# Fitting a helical minibinder to a DUF4440 protein

A surface that mixes hydrophobic side chains with lysine-rich loops and scattered acids poses an awkward problem. A binder must cover the greasy parts while leaving nearby charges and backbone groups either paired or in water. Here the surface belongs to a DUF4440 domain-containing protein from Flavobacteriia, and the binder is a three-helix protein of 67 residues. All structures and binding outcomes below are computed predictions, with no assay behind them.

Target sequence: MSNKLIKLLTVFLFSCFLTNAQESDKKDYPLKADVETIDGIIKAYYEIISGPAGEPINFQRDKSLHYENALILFSGTDNDKIYNDIVNVFDFHKNSAKTKPGIWEYEIERDTHQYGNIANVWSTFGVKEKVDGTFKAKGISSVQLYHDGNRWWILSWLTQSEKTDSLTKK

Starting binder: MRRTPEETEEFAARVRAAAEEARRAMRNEGMSRGSVVWLGYVFYLLADEDHEELVLSAGEELLKELD

Here is the predicted structure of the unmutated complex.
Amino acid sequence: MSNKLIKLLTVFLFSCFLTNAQESDKKDYPLKADVETIDGIIKAYYEIISGPAGEPINFQRDKSLHYENALILFSGTDNDKIYNDIVNVFDFHKNSAKTKPGIWEYEIERDTHQYGNIANVWSTFGVKEKVDGTFKAKGISSVQLYHDGNRWWILSWLTQSEKTDSLTKK
Amino acid sequence: MRRTPEETEEFAARVRAAAEEARRAMRNEGMSRGSVVWLGYVFYLLADEDHEELVLSAGEELLKELD
Repeated sequence: MSNKLIKLLTVFLFSCFLTNAQESDKKDYPLKADVETIDGIIKAYYEIISGPAGEPINFQRDKSLHYENALILFSGTDNDKIYNDIVNVFDFHKNSAKTKPGIWEYEIERDTHQYGNIANVWSTFGVKEKVDGTFKAKGISSVQLYHDGNRWWILSWLTQSEKTDSLTKK
Repeated sequence: MRRTPEETEEFAARVRAAAEEARRAMRNEGMSRGSVVWLGYVFYLLADEDHEELVLSAGEELLKELD
């Protein structure tokens, strides 16, 4: 089985005008479309995290989006108690996918603020258990990004969510 | 929109089975703290209200074993 042809197919149409990327031997990761724009890198993340139960997420693609010490904070409130968990994004194991339930995360809305080589994305997302199901949860991620002169990188995520069935107060 | 009673029992069973597998993977395959947190978060997002404590408790027990 030859993978050379498949890898050239997508990049062939758009790579001709990239300033530095032609010298790069990056036919696998990062994909140029994933890191050349803010829109590309955010869309790539939602594609990576979504999938059926037991299917591994594409760890190498996910790793290629993030600064090597990128952090994600998971925040929530349950009965007026605040929970905060901070993890390094690279702590994900390839084996964690074996116990993953089916989950599909969709971006509902996005607000982007950019100045030069820095940006923040305020991304509203929804989560389903099944592709044709209803949202089980919704939330917001505040995503910090930077451009290093060649590409965008995700520096950190702050994420808080709430359930969409009967809810919490307030 | 809602789970049936059978689906509700199946969800709880999946949480417990995932916790058992995570414990095994922590001991035998080097499953990290970050993976435990992330998996717990995913189950928490999918849990109906009456299973949220089950998910949080299972995650907390696993994280204590890493400490």

The binder's second helix supplies most of the starting interface, with V37, W38 and Y41 against a hydrophobic surface that includes target F74 and F92. Each trial mutates the template, meaning the best design so far, and is compared with it. Residues belong to the binder unless marked as the target's.

Trial 1. With A25L and E52R, predicted affinity falls sharply. A25 has no steady target contact, but E52, in helix 3, forms a salt bridge with target K163. The variant cannot be placed reliably, so its contacts are unknown. Arginine would put a positive charge beside that lysine, a plausible cause of the loss.

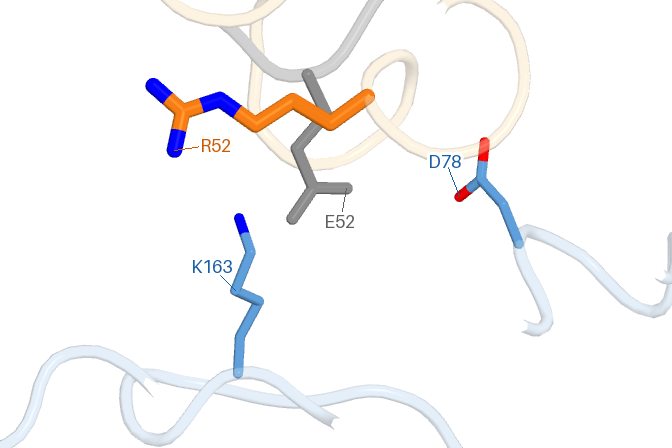
E52R overlaid on the template's pose near target D78 and K163, with the old side chain gray, the new one orange and target residues blue. Throughout, dashed lines are the polar contacts of just the one model drawn; the text goes by what most predictions agree on, which may be fewer bonds.

Trial 2. L39F, L46F, E49D and E52W make predicted binding much weaker. In the template, L46 of helix 2 rests against target P101, E129 and K136. No dependable pose emerges for the variant. Phenylalanine may crowd that spot, and tryptophan cannot replace the salt bridge made by E52.

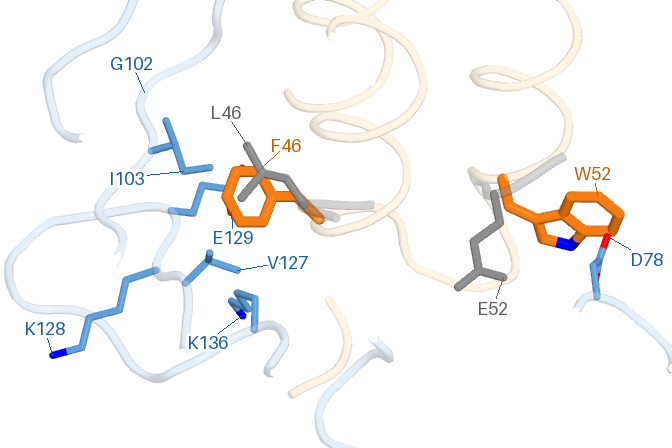
L46F and E52W, with target residues including I103, E129 and K136.

Trial 3. E53R and E60R increase predicted affinity. Neither of these helix 3 glutamates has a steady target contact, nor does the new R53. R60, however, hydrogen-bonds to the backbone of target S166 and lies against target L167 and K169, despite that lysine's like charge. Y44 and L45 also gain hydrogen bonds to this loop, while Y41 loses one to target S161. Arginine's reach probably helps secure the loop, although the mutations are not tested separately. Both enter the template.

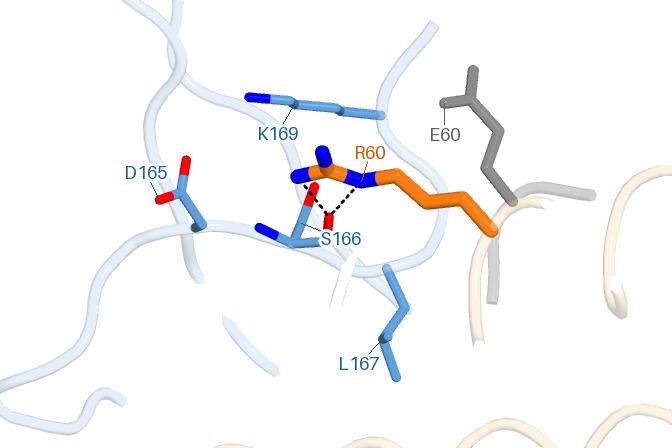
E60R beside target D165, S166, L167 and K169.

Trial 4. S32R, G34W, F43M and D48A bring a steep fall in predicted affinity. In the template, S32 hydrogen-bonds to the backbone of target D91, G34 grazes target V87, D91 and F92, and D48 pairs with target K136. The variant's placement is uncertain, but alanine cannot keep that salt bridge, and tryptophan may not fit where glycine sits.

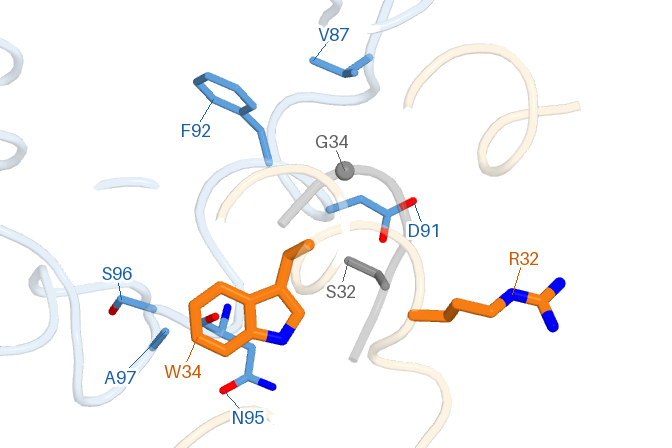
G34W and S32R on the template's pose, near target V87, D91 and F92.

Trial 5. After R14Y, A18T, E21Q and G34Y, predicted binding is far weaker. Y34, near the start of helix 2, presses against target V87, D91, F92 and N95, and Y14 bonds to the backbone of target G102. Yet the binder shifts, Q21 leaves target T99, and S32 and S35 lose their hydrogen bonds to target D91. Bulk at position 34 may gain contacts by displacing better ones.

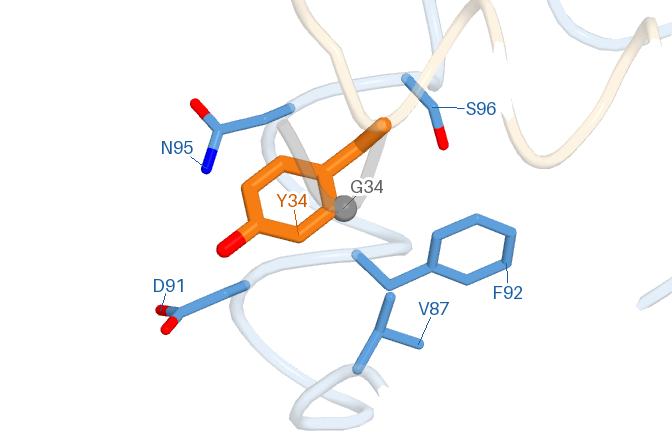
G34Y with target V87, D91, F92 and N95.

Trial 6. A18P, R33L, V37A and R60N greatly decrease predicted affinity. V37 normally meets target V87, and R60 reaches target S166. With no trustworthy pose, the causes are inferred: shorter side chains could forfeit both contacts, and proline could disrupt helix 1.

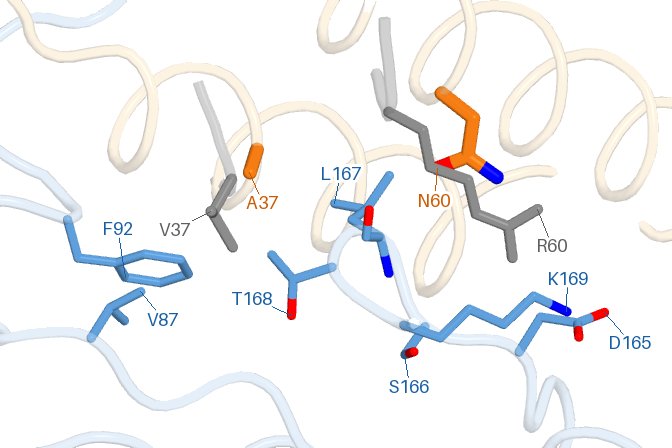
V37A and R60N on the template's pose, near target V87, S166 and L167.

Trial 7. With W38M and G59L, predicted binding is much weaker. The template's W38 lies against target I57, F92, H93 and K100, while G59 just brushes target L167. The variant finds no convincing position. Methionine may be a poor substitute for the broad indole ring, or leucine may crowd the target loop.

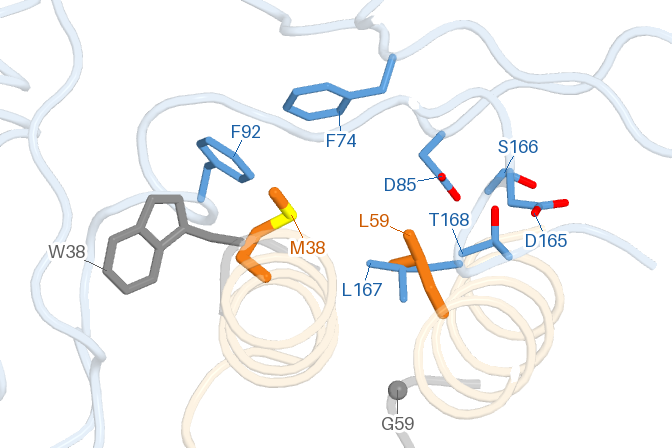
W38M and G59L on the template's pose, near target F92 and L167.

Trial 8. Y44S and D48Y cause predicted affinity to fall a long way. S44 keeps the main-chain hydrogen bond to target K163, but loses tyrosine's packing against target K163 and D165 and its bond to the latter's backbone. Y48 trades the salt bridge with target K136 for a glancing contact, and the binder shifts. Either loss could loosen this end of helix 2.

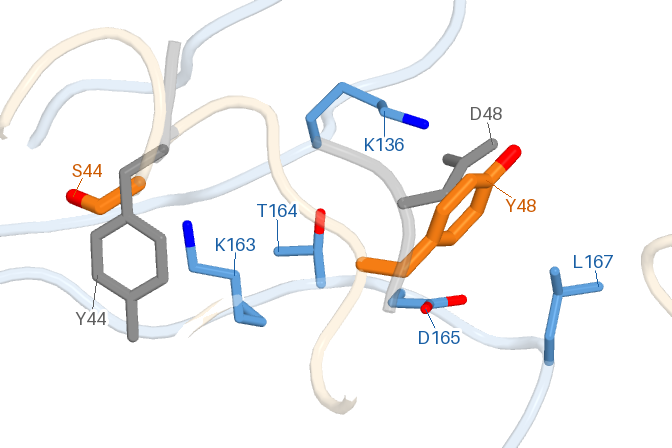
Y44S and D48Y beside target K136, K163 and D165.

Trial 9. With M1S, A25L, V42S and F43Y, predicted affinity rises. Y43, in helix 2, keeps the ring contact with target P101 and adds a hydrogen bond to the backbone of target T99. S42 retains target P101 but loses target I103, S1 gives up a bond to target T134, and L25 only skims target T99. Y41 also gains a bond to the backbone of target L167. The hydroxyl of Y43 is an attractive explanation, though nothing isolates it. All four mutations carry forward, and the tolerance of A25L here points toward E52R as the trouble in trial 1.

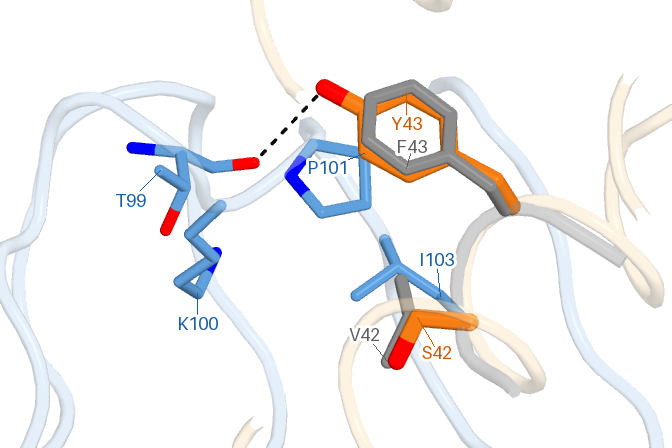
F43Y and V42S with target T99, K100, P101 and I103.

Trial 10. E21H, W38L, L39N and G59Y leave predicted binding far weaker. In the template, E21 and L39 both touch target T99, and W38 covers target F92. No reliable complex is found. As in trial 7, position 38 shrinks while position 59 grows, so lost packing and new crowding cannot be told apart.

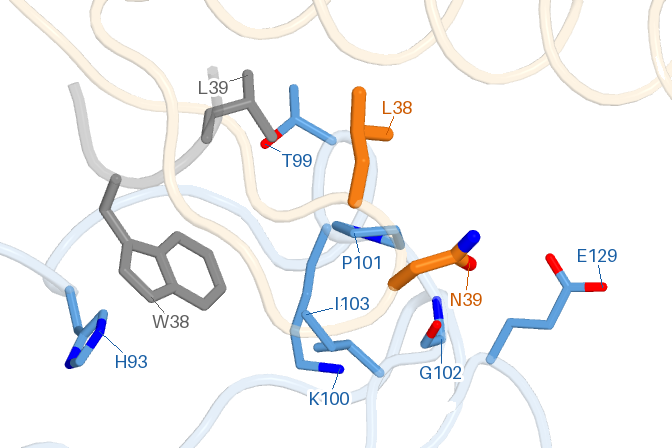
W38L and L39N on the template's pose, near target H93, T99 and K100.

Trial 11. A17E and S35D leave predicted affinity about the same. Position 17 makes no steady contact either way. S35, in helix 2, bonds to the backbone of target D91, whereas D35 bonds to target H93 and S96, and M31 loses its contact with target N95. This looks like an even exchange, and the template stays.

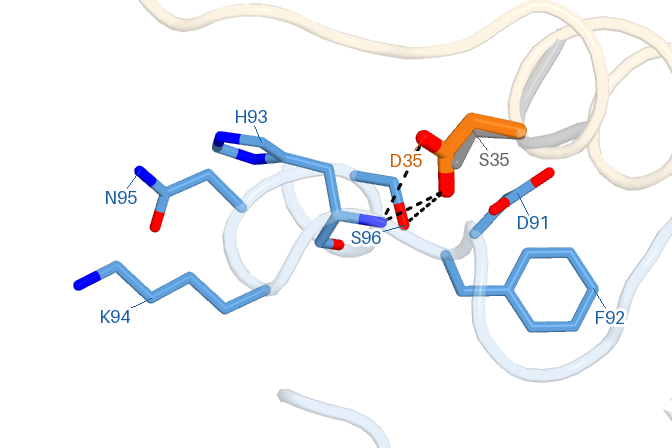
S35D beside target D91 through S96.

Trial 12. With W38Y, E52R, R60E and K64R, predicted affinity decreases. Y38 keeps target F92 but loses target H93 and K100. R52 faces target K163 with a like charge, and E60 leaves the loop around target L167 for target Y83 as the binder shifts. Position 64 has no steady contact before or after, making the other three likelier causes.

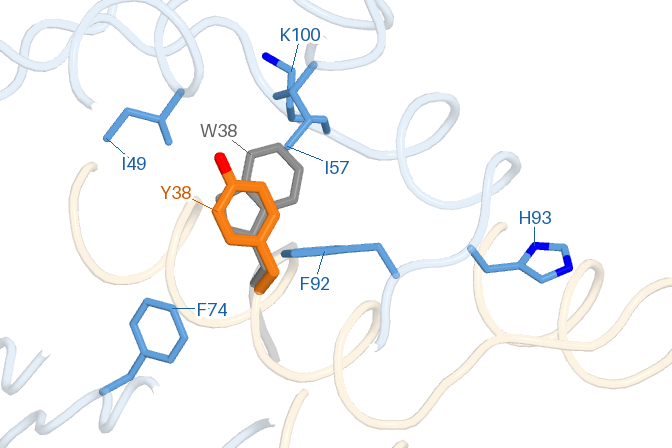
W38Y with target F74, F92, H93 and K100.

Trial 13. R3K, S32L, L39M and D48K produce a large decrease in predicted affinity. The template's R3 and D48 form salt bridges with target E129 and K136, respectively, and L39 touches target T99. The new arrangement is unresolved, but K48 could repel target K136, and L32 lacks serine's hydroxyl for bonding to target D91.

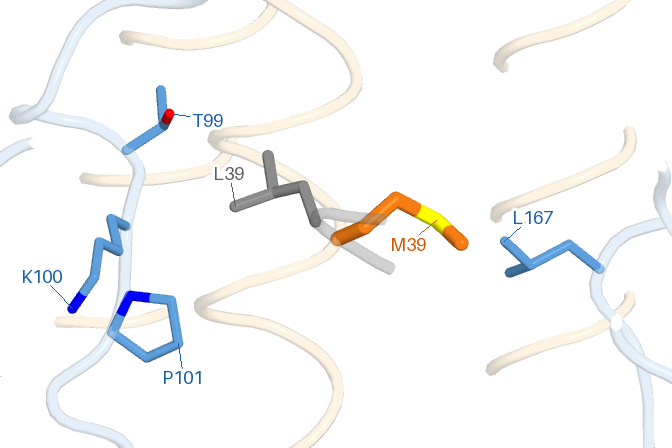
L39M on the template's pose, near target T99, K100 and P101.

Trial 14. Under R3Q, E21D, A47G and L63Q, predicted binding becomes much weaker. E21 ordinarily rests on target K98 and T99, and L63 on target L167. No credible pose shows what replaces these contacts. Shorter reach at 21, polarity at 63, lost charge at 3 and a floppier loop at 47 could all contribute.

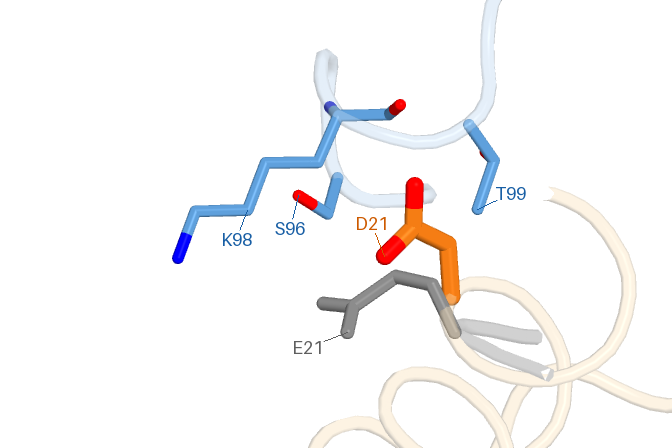
E21D on the template's pose, near target S96, K98 and T99.

Trial 15. With S35D and E49P, predicted affinity barely moves. D35 exchanges the bond to target D91 for one to the backbone of target K94, perhaps a similar bargain. Loop position 49 has no steady target contact as either residue. Neither mutation is kept.

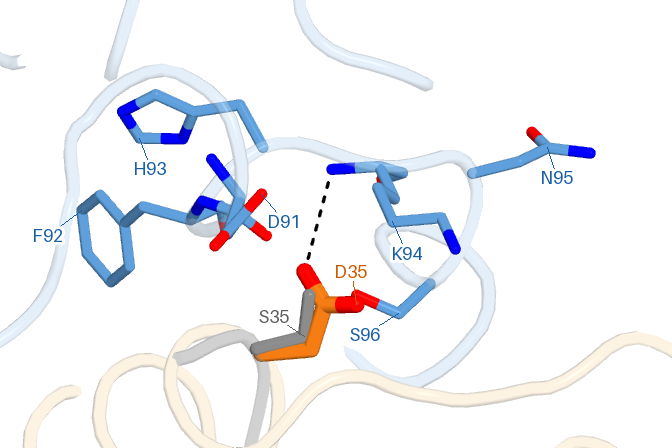
S35D with target D91, K94 and S96.

Trial 16. N28E and S35D make no appreciable difference to predicted binding. Position 28 stays without a steady partner, while D35 bonds to target H93 instead of target D91, and W38 loses its contact with that histidine. This stretch of the target appears to offer interchangeable polar partners. The template is unchanged.

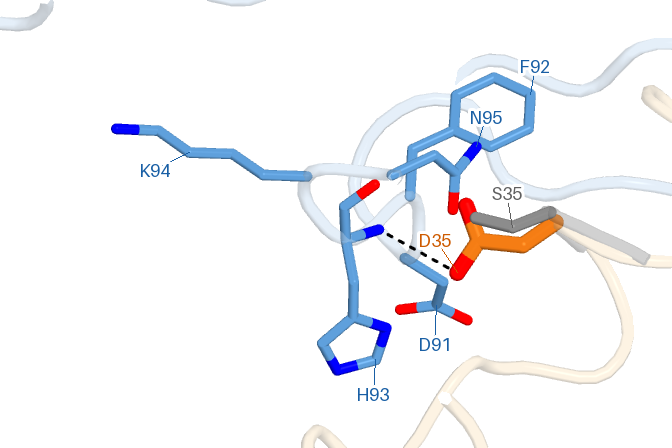
S35D near target D91, F92 and H93.

The best design comes from trial 9 and carries M1S, A25L, V42S, F43Y, E53R and E60R. Its predicted binding is far stronger than the starting binder's, and its interface is modelled with confidence.

Final binder: SRRTPEETEEFAARVRAAAEEARRLMRNEGMSRGSVVWLGYSYYLLADEDHERLVLSAGRELLKELD

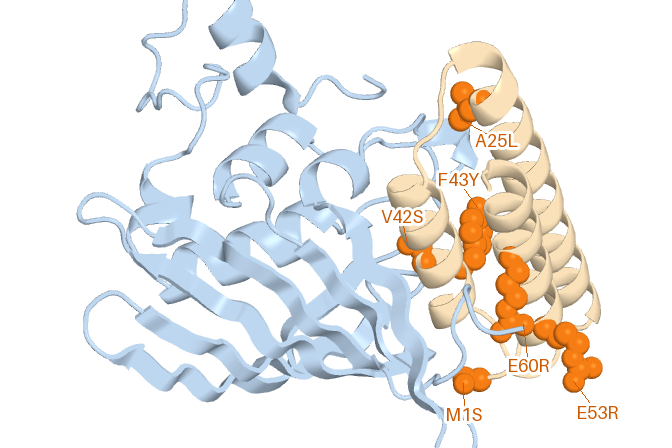
The final complex, with the target pale blue, the binder pale orange and side chains that differ from the start as orange spheres.

The predictions favor a hydrophobic, aromatic face on helix 2: V37 against target F74 and V87, W38 against target F92, and L45 and L46 near target V127 and I103. Tyrosines at 41, 43 and 44 suit this mixed surface, packing with their rings while hydrogen-bonding to the target backbone. Around that face, the favored design keeps acids at 48 and 52 for target K136 and K163, and arginine at 60 to reach target S166. Position 35 accepts serine or aspartate.

Because every trial combines mutations, the cautions are inferences. The predictions argue against bulky replacements for G34 and G59, smaller side chains at W38 and Y44, and removing or reversing the negative charges that meet the target's lysines.